# Designing a minibinder against a RimI-like enzyme

The target is a bacterial ribosomal protein S18 acetylase RimI-like enzyme.

Target sequence: METLRELLIEDYEQCMELWGNTEGMALSDADSKESIYRYLVRNPGMSFVATEGDRVIGTILCGHDGRRGYIYHVAVDTAYRGRAIGQKLAKAGLDKLREEGIAKCHIMVIEENEIGNYFWAKSGWSRRDGILLYSSNT

Starting binder: SKSEYESSQIKLGIDYMYNLYYTIKERGDGKVDEEELKEVKEAIALLKKNIDNPYYREDFEELISLLEEILAAQ

Computed backbone of the complex, before any changes:
């Protein structure tokens, strides 16, 4: 029986354990404890963990830039699958964005990841075509 | 190639598909409506198409077996 609550910096070590157990999750200096703390301070109350007792079994990083919401690091512990934890976390993030007056949220998914795309489509998200994401180092 | 989004997003799909199965079984008689039947068939097809994934093949095989059990009960 899981509980959703605000992700706090005290959860960092368990979040990193969950993220590190996810095959293919690339971690960067944006995921250092200091960077995550800065993210949480800038986006208070918008990120969540799913917990069973004291154990973190799911995460979502959620925030916005005043125009659009963005979600990162949506993760679920495979041992707790089948409880709709991913959908519950995504809903919690969207609810907070609505409270902030942000009407639209984005998540980036690898195009050929059919299982991942299936999840977002079944969760009510709309795929956007014809837009390219360009990146540059600062 | 594997990216930071690939495996975490696959696990989300697995979570959804197991939840689909358990939600149907919780009803006791295993009957599904037309929309659920379509979802079950879509899930099976997608799992089979992706069965070669070396990290999640066991989960996919189990899900296929469970979801096909739902179809057989209709």
């Amino acid at each position: 029986m899981e509980t959703l609550r605000e992700l706090l910096i005290e959860d960092y070590e368990q979040c990193m354990e969950l993220w590190g157990n996810t095959e293919g999750m690339a971690l960067s200096d944006a995921d250092s404890k200091e960077s995550i703390y800065r993210y949480l301070v800038r986006n208070p109350g918008m990120s969540f963990v799913a917990t069973e007792g004291d154990r973190v079994i799911g995460t979502i990083l959620c925030g916005h830039d005043g125009r659009r919401g963005y979600i990162y690091h949506v993760a679920v512990d495979t041992a707790y699958r089948g409880r709709a934890i991913g959908q519950k976390l995504a809903k919690a993030g969207l609810d907070k964005l609505r409270e902030e007056g942000i009407a639209k949220c984005h998540i980036m998914v690898i195009e050929e990841n059919e299982i991942g795309n299936y999840f977002w489509a079944k969760s009510g998200w709309s795929r956007r075509d014809g837009i390219l994401l360009y990146s540059s180092n600062t | 190639s594997k990216s930071e989004y690939e495996s975490s997003q696959i696990k989300l799909g697995i979570d959804y598909m197991y939840n689909l199965y358990y939600t149907i079984k919780e009803r006791g008689d295993g009957k599904v409506d037309e929309e659920e039947l379509k979802e079950v068939k879509e899930a099976i097809a997608l799992l089979k198409k992706n069965i070669d994934n070396p990290y999640y093949r066991e989960d996919f095989e189990e899900l296929i077996s469970l979801l096909e059990e739902i179809l057989a009960a209709q």

All structures and outcomes here are computed, not measured, and real binding may differ.

## Step 1: p.Gly13Gln + p.Asn50Thr

Problem: Binder Gly13 grazes target Ile115 and Phe119, while binder Asn50 hydrogen-bonds to target Glu114. Is binding lost with these replacements?

Solution: Yes, predicted binding declines. Gln13 meets target Ile115, Tyr118 and Phe119, and Thr50 trades the hydrogen bond for contact with Ile115. Binder Tyr16 and Met17 lose target Tyr118, suggesting that glutamine crowds its neighbours. Only improvements carry forward, so the starting binder remains the working design.

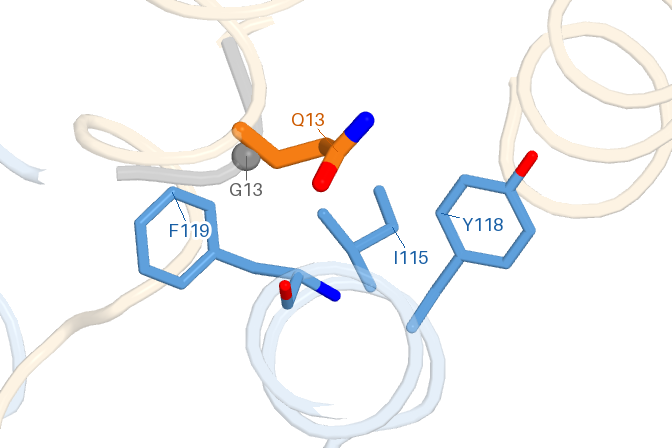
Replacement p.Gly13Gln, with the old residue gray, the new one orange, and target Ile115, Tyr118 and Phe119 blue. Each close-up shows one of several predicted models, with close polar atoms joined by dashes; the text follows the consensus of the predictions, so the two can differ.

## Step 2: p.Gln9Asp + p.Asn50Tyr

Problem: Gln9 rests on target Val109 and hydrogen-bonds to Trp120; Asn50 bonds to target Glu114. Is there any binding benefit from replacing them?

Solution: Neither benefit nor harm is predicted. The shorter Asp9 loses both partners, while Tyr50 keeps its bond and covers target Glu114 and Ile115. Loss and gain may cancel, and neither replacement is kept.

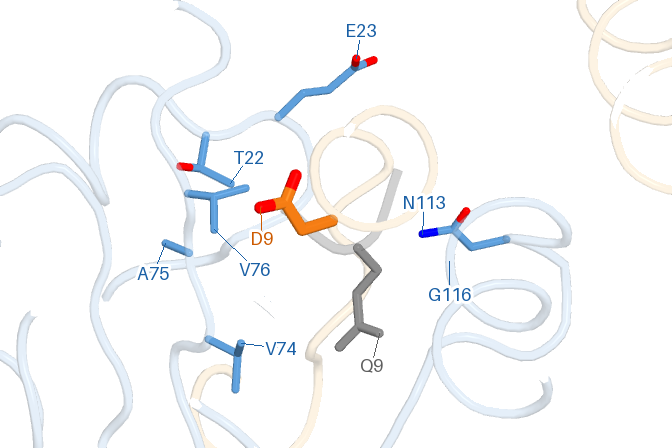
Replacement p.Gln9Asp, with target Asn113 and Gly116.

## Step 3: p.Asp15Tyr + p.Asn50Arg

Problem: Asp15 hydrogen-bonds to the target backbone from Gly82 to Gly86, and Asn50 to target Glu114. How should binding compare with the working design's?

Solution: It is likely much impaired. The binder cannot be placed reliably, so its contacts are unknown. A carboxylate suits a run of backbone NH groups, which makes losing Asp15 the stronger suspect.

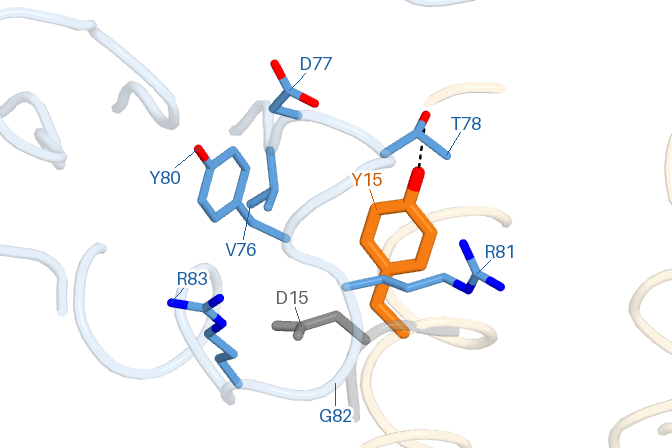
Replacement p.Asp15Tyr, with target Arg81, Gly82 and Arg83.

## Step 4: p.Gln9Arg + p.Met17Gln

Problem: On the binder's first helix, Gln9 contacts target Val109 and Trp120, and Met17 lies against target Tyr118. Does this pair cost binding?

Solution: Yes, predicted binding falls sharply, and no dependable complex emerges. A bulky charge and a polar amide may both suit these largely nonpolar partners poorly.

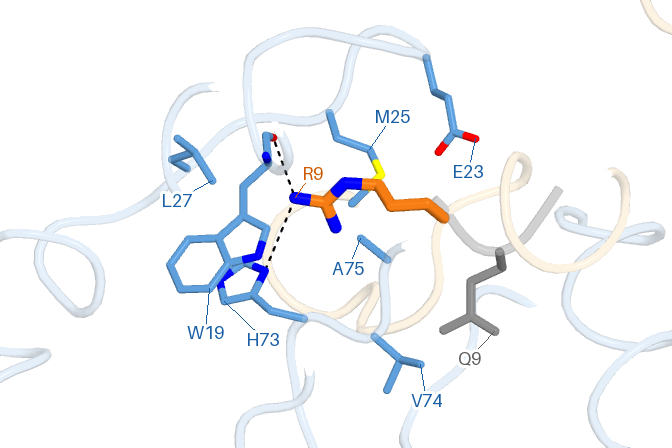
Replacement p.Gln9Arg, with target Glu23, Met25 and His73.

## Step 5: p.Glu6Asp + p.Asp15Glu

Problem: Binder Glu6, in a loop, brushes target Asn113; Asp15 holds the target backbone from Gly82 to Gly86. Does swapping these acids bring any benefit?

Solution: Yes, a predicted benefit, and both join the working design. Asp6 meets target Ile110. Glu15 retains backbone bonds to target Ile85 and Gly86 and adds packing against Val76 and Ile85. Its extra methylene may seat the carboxylate more comfortably, although either replacement could be responsible.

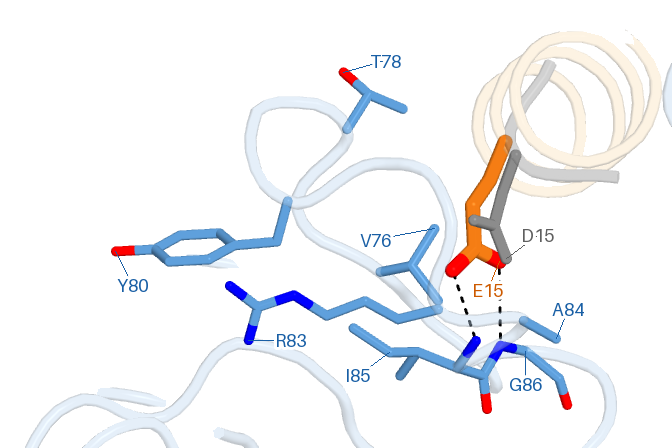
Replacement p.Asp15Glu, with target Val76, Ile85 and Gly86.

## Step 6: p.Tyr5Phe + p.Lys11Glu

Problem: Binder Tyr5 currently has no consistent partner, and Lys11 leans on target Thr78. What binding outcome should we expect?

Solution: Binding is likely improved, and both replacements stay. Phe5 only skims target Ala26, while Glu11 forms a salt bridge with target Arg81. Binder Ser7 also gains hydrogen bonds to target Gly24 and Asn113. Better charge matching is plausible, as is a better seated loop.

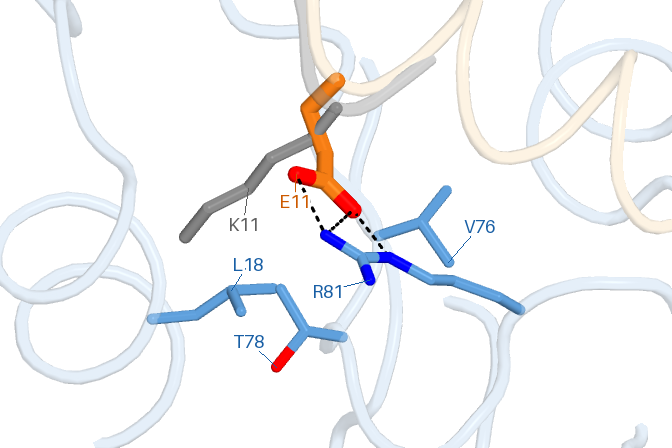
Replacement p.Lys11Glu, with target Thr78 and Arg81.

## Step 7: p.Ile14Trp + p.Glu15Tyr

Problem: Ile14 touches target Arg81, and Glu15 bonds to the backbone of target Ile85 and Gly86. Is binding lost with two aromatics here?

Solution: Yes, modelled binding drops steeply. Trp14 still touches Arg81, but Tyr15 bonds to target Val76 and Thr78 instead, and binder Glu11 loses its salt bridge. The new bonds apparently cannot substitute for the carboxylate's.

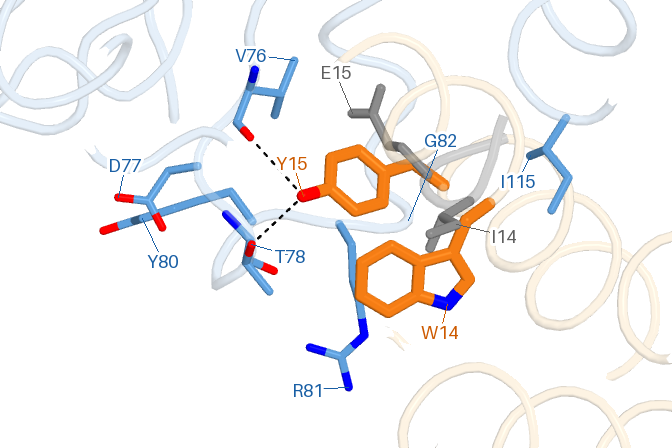
Replacements p.Ile14Trp + p.Glu15Tyr, with target Val76, Thr78 and Arg81.

## Step 8: p.Ser8Asp + p.Glu15Arg

Problem: Ser8 sits against target Gly24 and Met25; Glu15 engages target Arg81, Ile85 and Gly86. Is anything gained by replacing them?

Solution: Nothing. The pair is a severe predicted liability, leaving the binder's placement uncertain. Arginine probably mismatches both the backbone NH groups and the positive Arg81, though Asp8 may contribute.

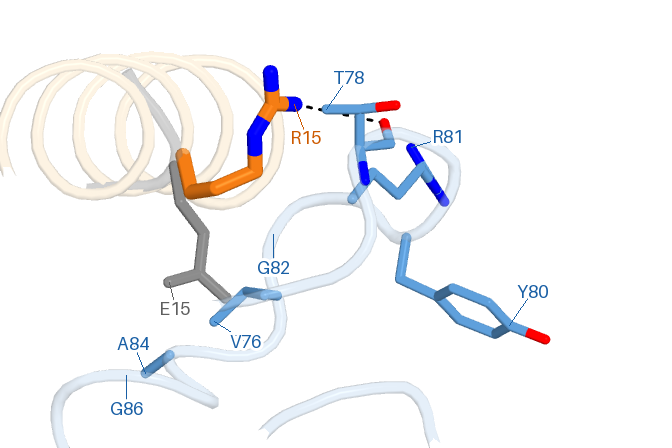
Replacement p.Glu15Arg, with target Arg81, Ala84 and Gly86.

## Step 9: p.Leu12Phe + p.Asp59Glu

Problem: Leu12 nestles against target Val74 and Phe119; Asp59, on the binder's third helix, pairs with target Arg81. What is the expected effect on binding?

Solution: Binding is likely comparable, so the working design stands. Phe12 additionally reaches target Ala75, Val76 and Gly86, and Glu59 preserves the salt bridge. Both sites seem to tolerate a larger side chain of similar chemistry.

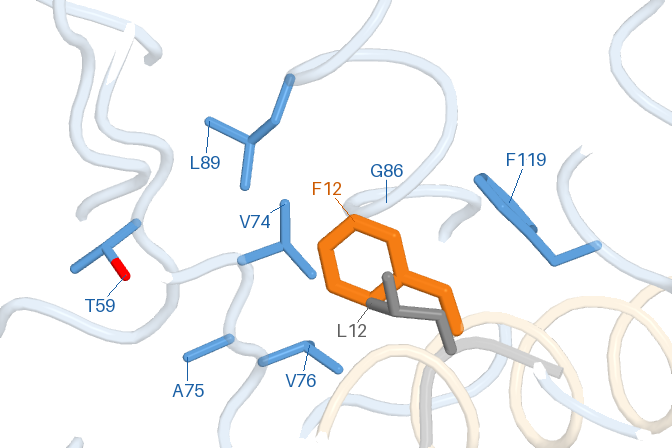
Replacement p.Leu12Phe, with target Val74, Val76 and Phe119.

## Step 10: p.Ser3Trp + p.Gln9Leu

Problem: Ser3 scarcely reaches target Ala26; Gln9 bonds to the backbone of target Met108 and contacts Val109, Gly116 and Trp120. Does binding suffer with these replacements?

Solution: Yes, predicted binding weakens. Trp3 finds target Ile110, but Leu9 shifts to target Gly24 and Met25, and binder Ser7 loses its hydrogen bonds. Added hydrophobic contact seemingly fails to repay the disrupted polar network.

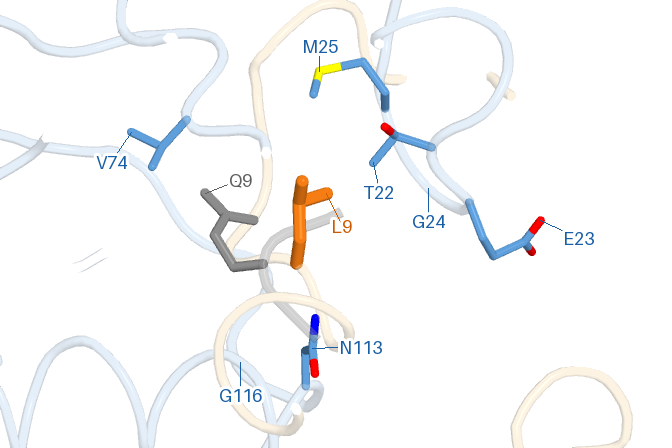
Replacement p.Gln9Leu, with target Gly24 and Met25.

## Step 11: p.Met17Val + p.Leu46Phe

Problem: Binder Met17 and Leu46 both press on target Tyr118, and Leu46 also contacts target Glu114. Does reshaping them offer any benefit?

Solution: None; the predicted penalty is large. Val17 hardly reaches Tyr118, while Phe46 adds target Ile115. Short, branched valine may leave a gap, or phenylalanine may crowd the surface.

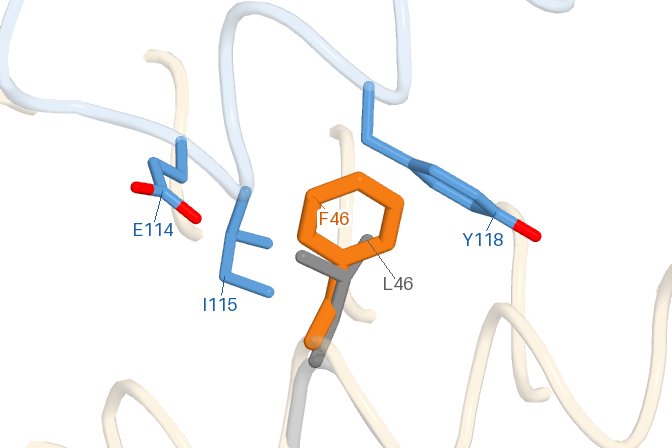
Replacement p.Leu46Phe, with target Glu114, Ile115 and Tyr118.

## Step 12: p.Glu42Gln + p.Leu46Ser

Problem: On the binder's second helix, Glu42 forms a salt bridge with target Lys122, and Leu46 covers target Glu114 and Tyr118. How is this pair expected to fare?

Solution: Binding is likely impaired. Gln42 offers Lys122 only a hydrogen bond, Ser46 makes little contact, and binder Lys49 and Phe60 lose packing too. Weaker charge pairing and reduced nonpolar cover could both matter.

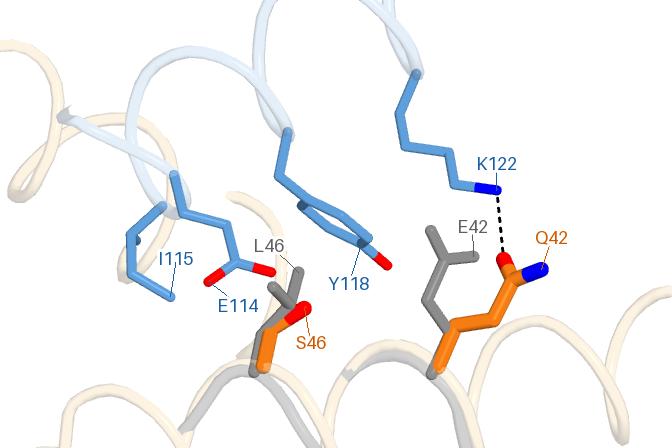
Replacements p.Glu42Gln + p.Leu46Ser, with target Glu114, Tyr118 and Lys122.

## Step 13: p.Asp6Asn + p.Glu39Ala

Problem: Asp6 touches target Met25, and Glu39 touches target Lys122. Does removing their charges help binding?

Solution: No help and no harm are predicted, so neither is retained. Asn6 makes only glancing contacts, while Ala39 still meets Lys122 and bonds through its backbone to target Tyr118. Neither acid forms a salt bridge in the working design, perhaps explaining the tolerance.

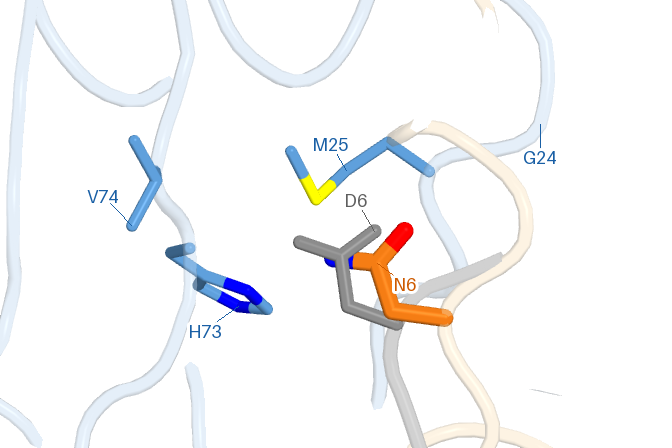
Replacement p.Asp6Asn, with target Gly24, Met25 and His73.

## Step 14: p.Leu12Tyr + p.Tyr16Leu

Problem: Leu12 contacts target Val74 and Phe119; Tyr16 spans target Gln87, Tyr118 and Lys122. Is binding lost when they trade side chains?

Solution: Yes, predicted binding declines greatly. Yet Tyr12 adds a backbone bond to target Ala75, and Leu16 keeps the old partners, so the contacts offer no clear explanation. Since phenylalanine is tolerated at position 12, burying a hydroxyl or losing the ring at 16 seems likelier than bulk alone.

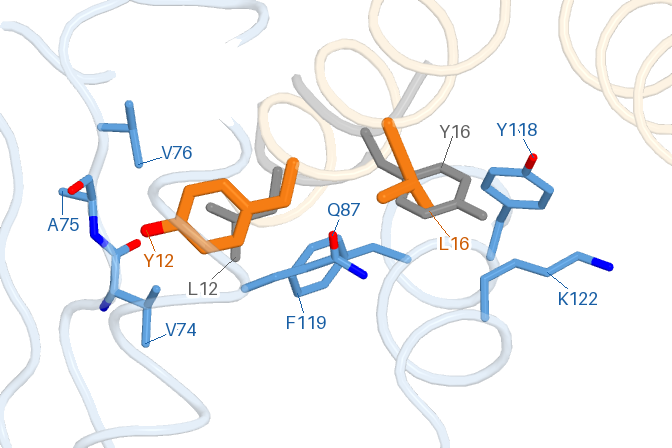
Replacements p.Leu12Tyr + p.Tyr16Leu, with target Ala75, Tyr118 and Phe119.

## Step 15: p.Ile14Lys + p.Glu15Ile

Problem: Ile14 lies along target Arg81, and Glu15 hydrogen-bonds to target Ile85 and Gly86. Where should binding stand relative to the working design?

Solution: It is likely weaker. Lys14 makes only faint contact, and Ile15 packs against target Val76, Thr78 and Arg81 without those bonds. Binder Glu11 and Asp59 lose their salt bridges to Arg81, possibly because lysine competes for the acids.

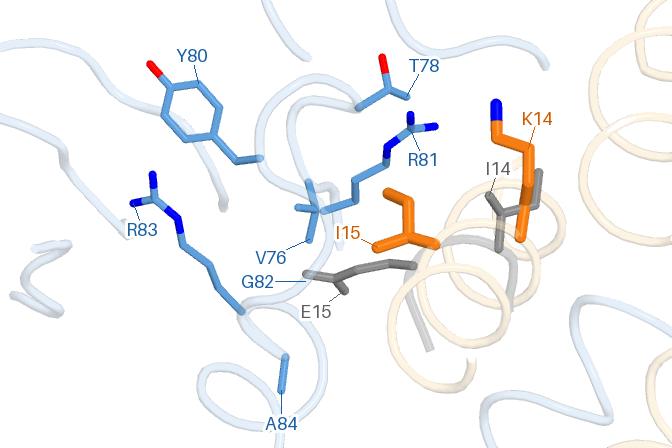
Replacements p.Ile14Lys + p.Glu15Ile, with target Val76, Thr78 and Arg81.

## Step 16: p.Glu39Asp + p.Glu58Lys

Problem: Glu39 rests against target Lys122, while binder Glu58 has no lasting target contact. Is there any benefit from this pair?

Solution: Yes, predicted binding improves, and both enter the working design. Asp39 gains a salt bridge to Lys122 and a backbone hydrogen bond to target Tyr118. The shorter acid may align better, although Lys58, still without a partner, could act indirectly.

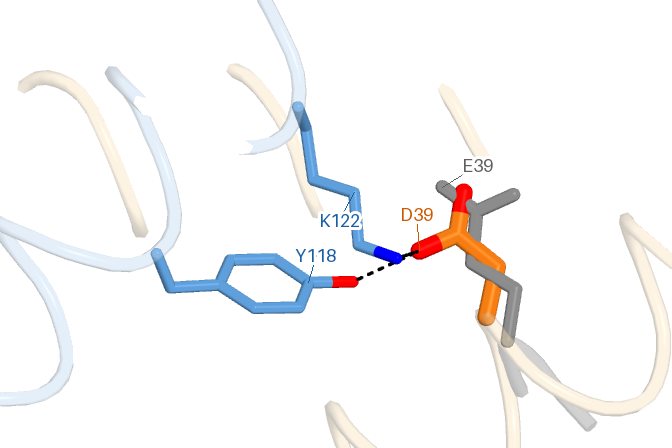
Replacement p.Glu39Asp, with target Tyr118 and Lys122.

## Step 17: p.Asp6Leu + p.Ser7Gln

Problem: Asp6 contacts target Met25 and Ala26; Ser7 bonds through its backbone to target Gly24 and Asn113. Does altering this binder loop cost binding?

Solution: Yes, the computed loss is large. Leu6 moves to target Ile110, Gln7 bonds to target Val74, and binder Ser8 and Gln9 lose their bonds to the target backbone. The larger side chains appear to dislodge the whole segment.

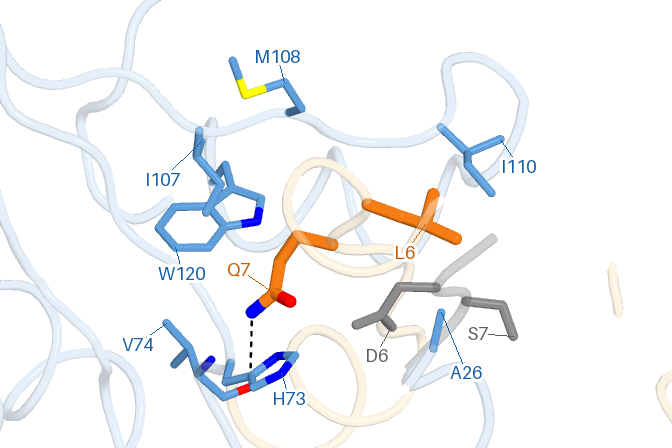
Replacements p.Asp6Leu + p.Ser7Gln, with target Val74 and Ile110 and the old binder overlaid on the new pose.

## Step 18: p.Leu12Ser + p.Asn19Leu

Problem: Leu12 meets target Val74 and Phe119, and Asn19 meets target Gly82 and Ala84. What should we expect of binding?

Solution: It is likely far poorer. Leu19 keeps the same partners, but Ser12 loses Val74, and binder Ser7 loses its backbone bonds. Serine is probably too small and polar for this hydrophobic site.

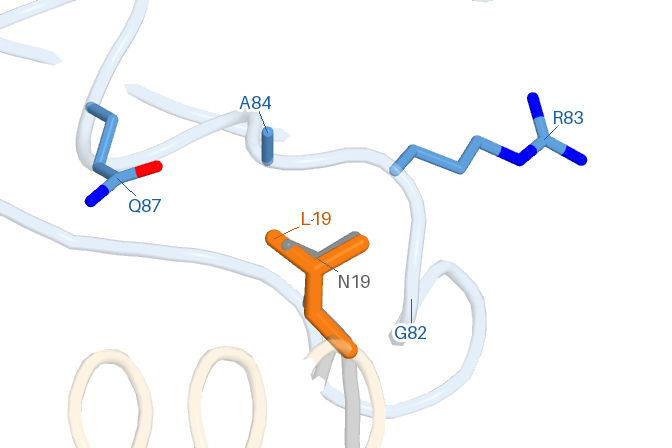
Replacement p.Asn19Leu, with target Gly82 and Ala84.

## Step 19: p.Leu12Ser + p.Tyr55Arg

Problem: Leu12 sits against target Val74 and Phe119; Tyr55, in a binder loop, touches target Glu23. Is binding lost with this combination?

Solution: Yes, predicted binding falls heavily. Arg55 retains Glu23 and bonds to the backbone of target Asn21, but Ser12 again loses Val74. Two large losses sharing p.Leu12Ser implicate it, though it is never tested alone.

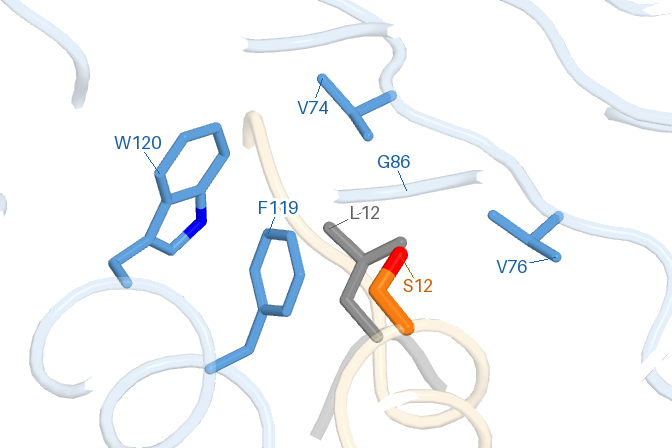
Replacement p.Leu12Ser, with target Val74 and Phe119.

## What this target wants

The best design comes from step 16 and is predicted to bind far better than the start. It carries p.Tyr5Phe + p.Glu6Asp + p.Lys11Glu + p.Asp15Glu + p.Glu39Asp + p.Glu58Lys.

Final binder: SKSEFDSSQIELGIEYMYNLYYTIKERGDGKVDEEELKDVKEAIALLKKNIDNPYYRKDFEELISLLEEILAAQ

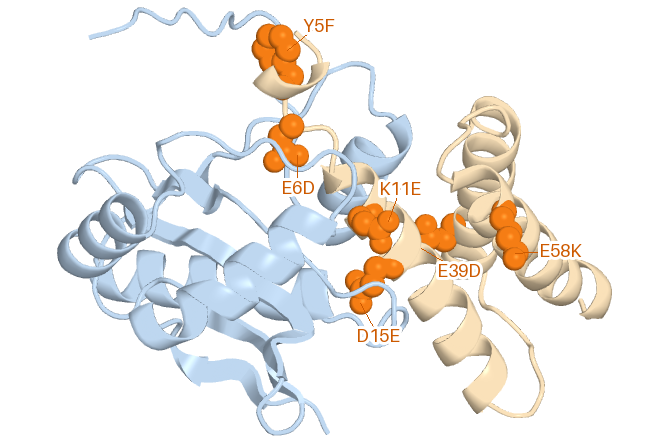
The final complex, with the target pale blue, the binder pale orange and side chains that differ from the start as orange spheres.

Because replacements come in pairs, lessons about single positions are inferences. The predictions most clearly favor an acid at binder position 15, glutamate in the best design, facing the target backbone from Ala84 to Gly86. They also favor acids at 11 and 59 beside target Arg81, and at 39 and 42 beside target Lys122.

For packing, they favor leucine or phenylalanine at binder position 12 against target Val74 and Phe119, with binder Tyr16, Met17 and Leu46 surrounding target Tyr118. They also favor keeping binder Ser7, Ser8 and Gln9, which hydrogen-bond to the target backbone at Gly24 and Met108.

The predictions argue against removing the carboxylate at binder position 15, putting a hydroxyl at 12, enlarging Gly13, adding bulk at 6 and 7, or thinning the nonpolar cover over target Tyr118.